Designing a minibinder for an ABM domain-containing protein from Gonapodya prolifera

The chemical problem at this site was how to grip a mixed surface: a glycine-rich loop with exposed backbone and few side chains to hold, flanked by a helix and a strand bearing both greasy and positively charged groups. The target was an ABM domain-containing protein from Gonapodya prolifera. Every structure and outcome described here was computed, not measured.

Target sequence: MVIRTVAVLKAKKEQAEEVGKILADGAKAVKLNEPGCIEYTLLQDKSDPAVFIFVEQWKDEAAVEAHRTAPHFIEMNKKLKGKMGGAPSIHRVEPKA

Starting binder: GPNNPFFAMFYAYFDEDEAVEEARRLFLKEEPDPDPDDQDALDRFFEIATAVYDRRQAEKAAQ

This is the structural model for those sequences.
């Protein structure tokens, strides 16, 4: 069964441009290296450029586990070191309509 | 267990890995197998890591 996740992440205001570049490179690596990834779309809020949203779809739970332990995902988070603010907001979702 | 991928994202939030590692040890004493899909657990860890980070920064400033 497909796993759908929406992650809402906030950069520190002064770091938003650099964070956007790091996240975009990370999203490219996910799409290239993770065969269980159906969707991994990075969005940036038009009103608050520090707000980033990932819209994700995964083939199954094993794909989600592989993503969470993937070297390129871990490396992305190391590059972000100290640049993110607030707690991450991560939601598994299902279609309502 | 202690290799749970729950913690990987939090290195993005603090500019000192040691603060995250200390918070991880404290958190695992109370919640030894945290679920990365449990938003309440993510929030509880973020609070602990923030408190650890702030204490460590205060200690450095006092030196």
């Amino acid at each position: 069964m497909v796993i759908r996740t929406v992650a809402v992440l906030k950069a520190k205001k002064e770091q938003a441009e650099e964070v956007g570049k790091i996240l975009a490179d990370g999203a490219k690596a996910v799409k290239l290296n993770e065969p269980g990834c159906i969707e991994y779309t990075l969005l940036q809020d038009k009103s608050d450029p520090a707000v980033f949203i990932f819209v994700e779809q995964w083939k199954d739970e094993a794909a989600v586990e592989a993503h969470r332990t993937a070297p390129h995902f871990i490396e992305m988070n190391k590059k972000l070191k100290g640049k993110m603010g607030g707690a991450p907001s991560i939601h598994r979702v299902e279609p309502k309509a | 267990g202690p290799n749970n991928p729950f913690f990987a994202m939090f290195y993005a939030y603090f500019d000192e890995d040691e603060a995250v590692e200390e918070a991880r040890r404290l958190f695992l004493k109370e919640e030894p197998d945290p679920d990365p899909d449990d938003q309440d657990a993510l929030d509880r860890f973020f609070e602990i890591a923030t408190a650890v980070y702030d204490r460590r920064q205060a200690e450095k400033a006092a030196q």

The binder had 63 residues, so in the text any residue numbered higher belongs to the target. Each candidate was compared with the parent sequence, meaning the best design up to that point.

The first candidate combined M9A, A12S and Q39S. Met9 had packed on Pro88 and Ile90, and Gln39 had hydrogen-bonded to their backbone. Ala12 had rested on Leu80 and Met84, making backbone hydrogen bonds with Gly82, Lys83 and Met84. The calculation strongly disfavored the set, and no reliable pose emerged. Shortening two contact residues while making a third polar probably cost too much.

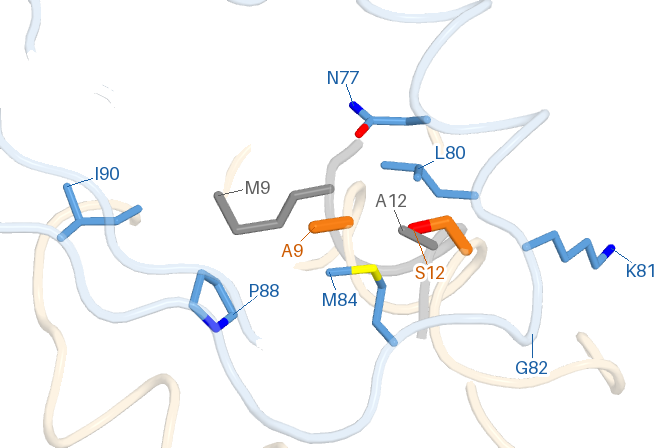
A12S and M9A near target Leu80, Met84, Pro88 and Ile90, with old side chains gray, new ones orange and target residues blue. Dashes in these pictures mark polar contacts in a single prediction; the text counts only contacts that most of the models share.

Next came F10Y, L42A and D43Y. Phe10 had lain against Pro88, while Leu42 only grazed Ile90 and Asp43 grazed Ala87 and Pro88. This was heavily disfavored, with no dependable placement on the target. The mutations may have disturbed the binder's own packing as well as its interface.

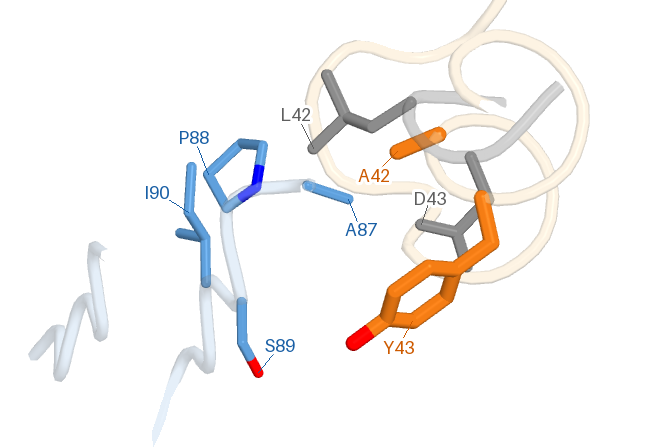
D43Y and L42A beside target Ala87, Pro88 and Ile90.

F14H altered a loop residue that barely reached Lys81 and Gly82. The calculation disfavored it. His14 kept those faint contacts, but Tyr13 lost its packing on Gly85, suggesting that the greasier phenylalanine helped position its neighbor.

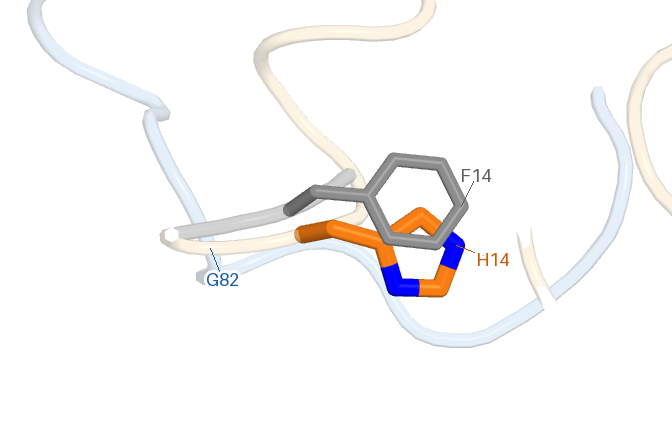
F14H near target Gly82.

Another candidate carried Y13R, E16R and D43N. Tyr13 had stretched over Met84, Gly85, Gly86 and Pro88, whereas Glu16 brushed Lys81 and Asp43 was similarly peripheral. It was strongly disfavored, and no convincing complex formed. Losing the ring and adding positive charge near a lysine-bearing loop were both plausible causes.

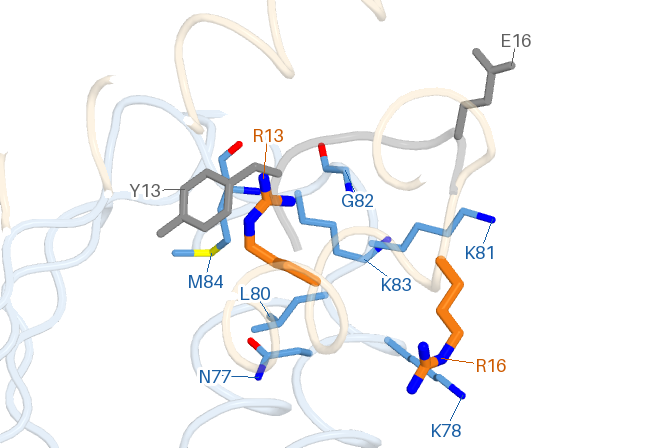
Y13R and E16R, laid onto the earlier design's pose, near target Lys78, Lys81 and Met84.

A8N replaced a first-helix alanine that hardly touched Asn77. The calculation favored it, and it entered the parent sequence. Asn8 hydrogen-bonded to the backbone of Arg68, and Ala12 gained packing on Asn77. The small amide apparently reached a polar partner that a methyl group could not use.

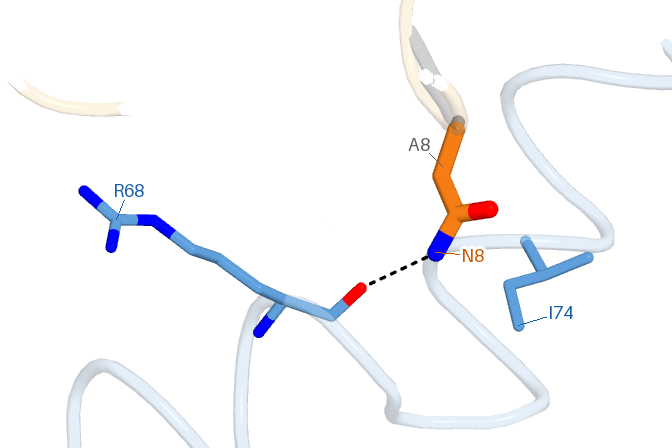
A8N with target Arg68 and Ile74.

P2L, R24K and D43N followed. Pro2 and Arg24 had no persistent target contact, and Asp43 skimmed Ala87 and Pro88. This candidate was favored and became the parent sequence. The mutated positions made no new contacts, but Asp15 now packed on Lys81 and Leu42 on Ile90. The benefit seemed indirect and could not be assigned to one mutation.

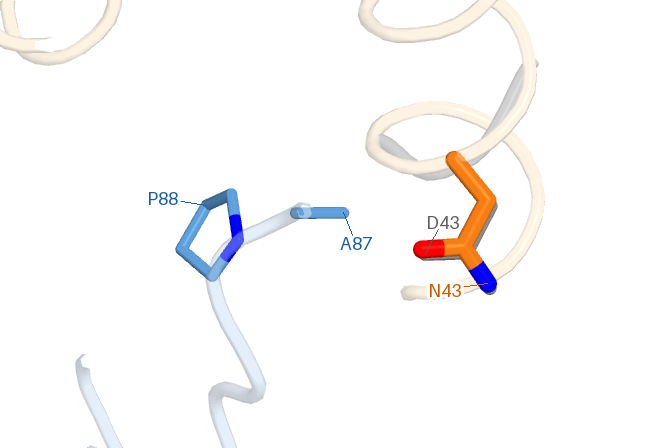
D43N beside target Ala87 and Pro88.

P5S, Y13M, F14L and F46N were tried together. Pro5 had sat on Arg68 and Thr69, Tyr13 and Phe46 had covered the glycine-rich loop, and Phe14 had lain at its edge. The calculation disfavored this by a wide margin and found no trustworthy pose. Removing three aromatic rings likely stripped away much of the surface that matched the loop.

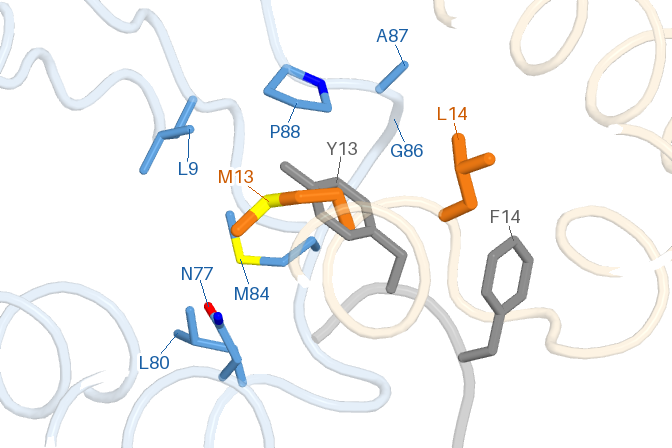
Y13M and F14L near target Leu80, Met84, Gly86 and Pro88.

E16D, L42I and F46I made up the next candidate. Glu16 had no steady partner, Leu42 packed on Ile90, and Phe46 on Gly86 and Ala87. The combination was strongly disfavored. Ile42 only grazed Arg68, and Ile46 only grazed Ala87 and Pro88. Packing also vanished between Phe10 and Pro88, Ala12 and Met84, and Asp15 and Lys81, as if the whole binder had shifted.

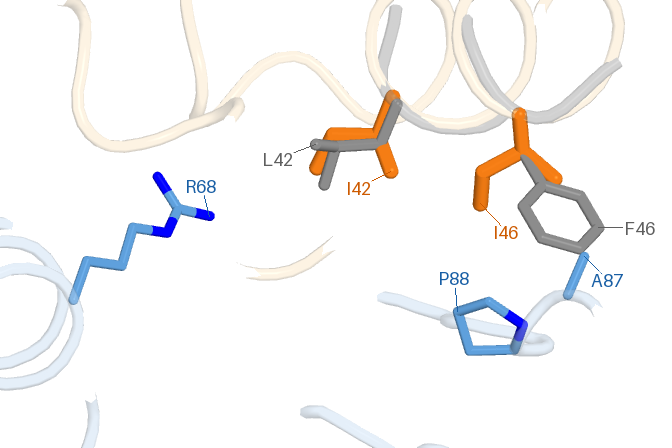
F46I and L42I, with the old binder laid onto the new pose, near target Arg68, Ala87 and Pro88.

D15E, D37E and L42R changed three contact residues. Asp15 had leaned on Lys81, Asp37 had formed salt bridges with Arg68 and Arg92, and Leu42 had rested on Ile90. The calculation disfavored the result. Glu37 kept the salt bridges, and Arg42 both packed on Ile90 and hydrogen-bonded to its backbone. However, Glu15 barely met the target and Phe10 left Pro88, so the lost packing may have outweighed the added bond.

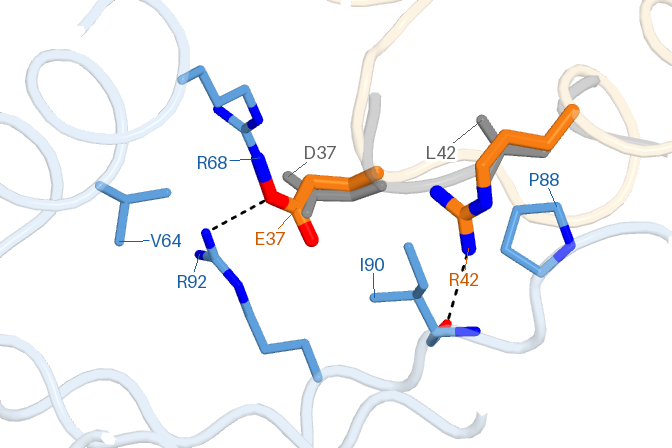
D37E and L42R with target Arg68, Ile90 and Arg92.

Then came A12I, Q39L and F46T. Ala12 had nestled against Asn77, Leu80 and Met84, Gln39 had bonded to the backbone of Pro88 and Ile90, and Phe46 had covered Gly86 and Ala87. This was sharply disfavored, leaving no credible pose. Isoleucine may have crowded the close backbone approach at position 12, and leucine could not replace the glutamine's hydrogen bonds.

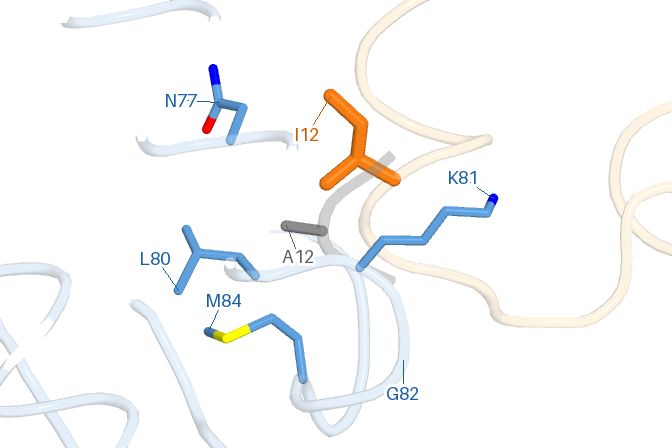
A12I among target Asn77, Leu80, Gly82 and Met84.

N4H and M9R were combined with L42I and F46I. Asn4 had made no lasting contact, Met9 had packed on Pro88, Leu42 on Ile90, and Phe46 on Gly86 and Ala87. The calculation favored this candidate, and all four mutations were carried forward. Arg9 packed on Ile90 despite lying near the like-charged Arg68. Ile42 packed on Pro88 and Ile90, and Ile46 on Ala87, although Phe10 lost Pro88 and Tyr13 lost Gly85. The same isoleucines had been disfavored alongside E16D, so their value apparently depended on the accompanying mutations.

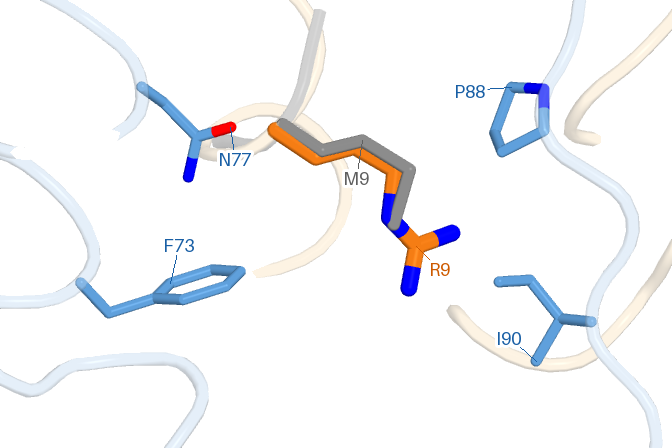
M9R with target Phe73, Asn77, Pro88 and Ile90.

G1N, N3G and D40P involved positions without steady target contacts. They were favored and joined the parent sequence. The new residues also stayed clear of the target, yet Tyr13 regained Gly85 and added Ala87. Proline near the start of the third helix might have steadied the fold, but the contacts did not establish a cause.

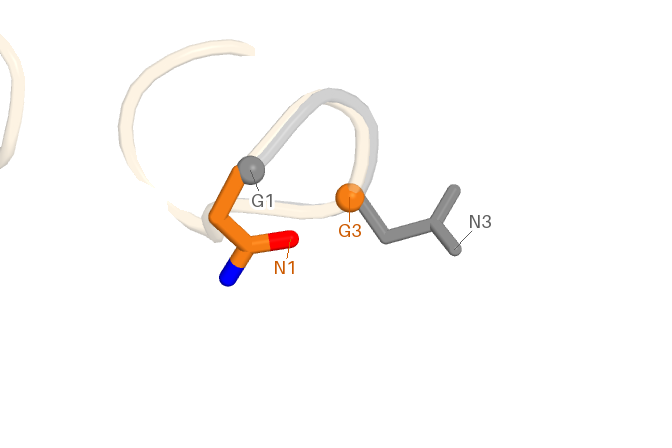
G1N and N3G, with no target residue close enough to be drawn.

A further candidate introduced P5K, R9F and N43F. Pro5 had packed on Thr69 and Arg9 on Ile90, while Asn43 just reached Ala87. The calculation strongly disfavored it and could not place the binder with confidence. Lysine near Arg68 may have been repelled, and the new rings may have fitted poorly.

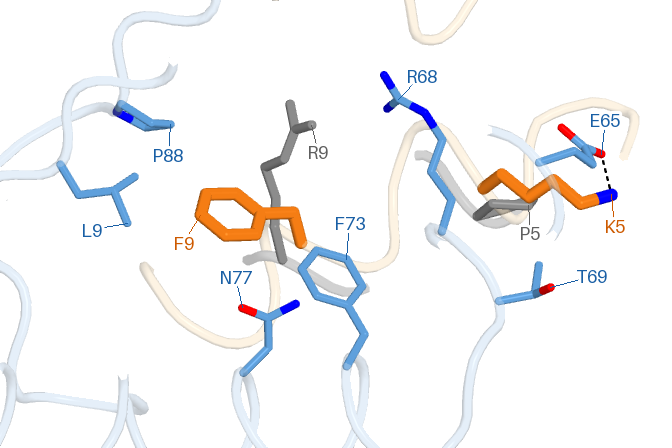
R9F and P5K near target Arg68, Thr69, Phe73 and Pro88.

Y13D, on its own, replaced the ring that spanned the loop from Met84 through Pro88. It was heavily disfavored, and no reliable pose remained. A broad, flat side chain probably suited this stretch because glycines let it lie close to the backbone. A short, charged aspartate offered little such surface.

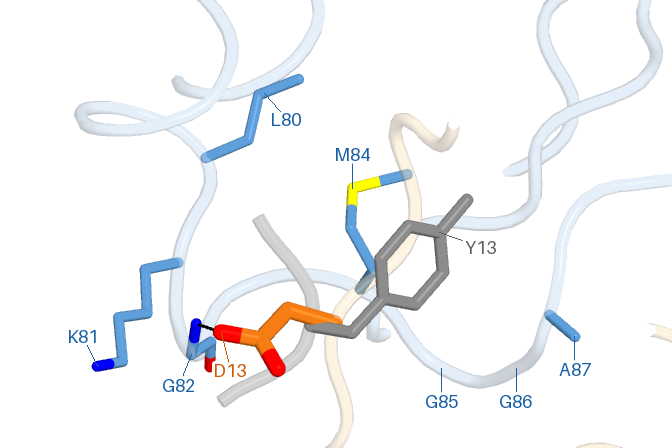
Y13D beside target Met84, Gly85, Gly86 and Ala87.

P5R, N8H, D37R and Q39Y arrived together. Pro5 had touched Thr69, Asn8 and Gln39 had hydrogen-bonded to target backbone, and Asp37 had paired with Arg68 and Arg92. The calculation strongly disfavored them, yielding no convincing complex. Reversing the charge between two arginines was an obvious suspect, though both amides were lost as well.

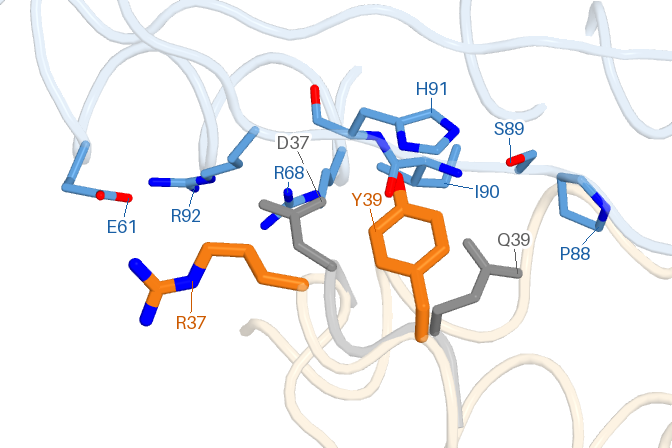
Q39Y and D37R, laid onto the earlier design's pose, near target Arg68, Pro88, Ile90 and Arg92.

A12P changed the residue that packed on Asn77, Leu80 and Met84 and made backbone hydrogen bonds with Asn77, Gly82, Lys83 and Met84. It was disfavored by a large margin, with no dependable pose. Proline lacks an amide hydrogen and distorts helices, so it probably disrupted this close fit.

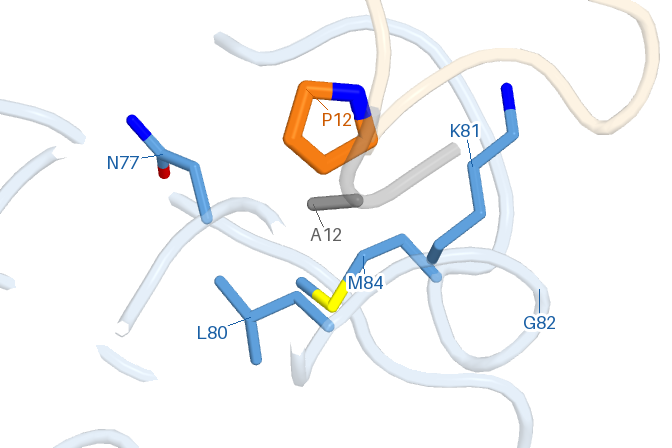
A12P among target Asn77, Leu80, Gly82 and Met84.

R9H replaced the arginine that packed on Ile90 close to Arg68. The calculation strongly disfavored it. His9 only brushed Asn77 and Pro88. Pro5 gained packing on Arg68 and Asp17 a salt bridge with Lys81, but Ala12 lost its hold on Asn77 and Tyr13 lost Ala87. Long, flexible side chains such as methionine and arginine could reach Ile90, and that reach seemed to matter more than relieving the charge repulsion.

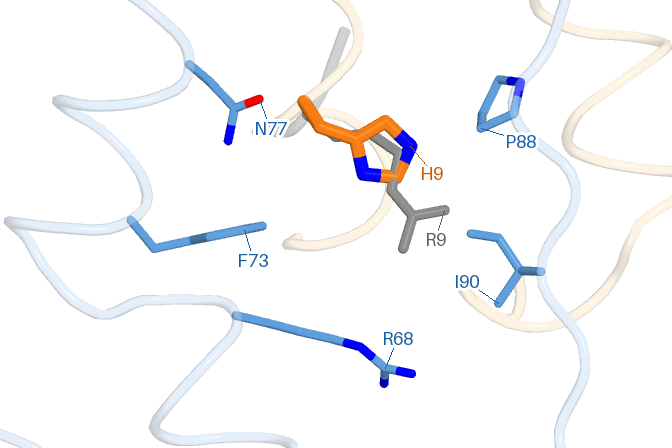
R9H with target Arg68, Asn77, Pro88 and Ile90.

The best design overall was the candidate that added G1N, N3G and D40P, on top of P2L, N4H, A8N, M9R, R24K, L42I, D43N and F46I. The calculation favored it far above the starting binder, and its predicted interface was confident.

Final binder: NLGHPFFNRFYAYFDEDEAVEEAKRLFLKEEPDPDPDDQPAINRFIEIATAVYDRRQAEKAAQ

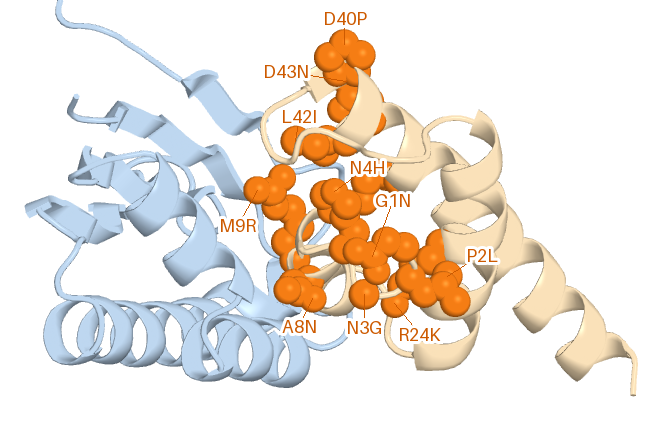
The final complex, with the target pale blue, the binder pale orange and side chains that differ from the start as orange spheres.

For this target, the predictions favored a small alanine at binder position 12, with its backbone free to bond to the loop, and a flat tyrosine at 13 lying across Met84 to Pro88. Single mutations also supported asparagine at 8 for the Arg68 backbone, a long side chain at 9 for Ile90, and phenylalanine over histidine at 14. With less direct evidence, the favored designs kept an acid at 37 for Arg68 and Arg92, glutamine at 39 for the backbone of Pro88 and Ile90, and nonpolar residues at 5, 42 and 46. The predictions argued against proline at 12, aspartate at 13 and histidine at 9. More tentatively, they argued against bulk at 12 and positive charge at 5 or 37.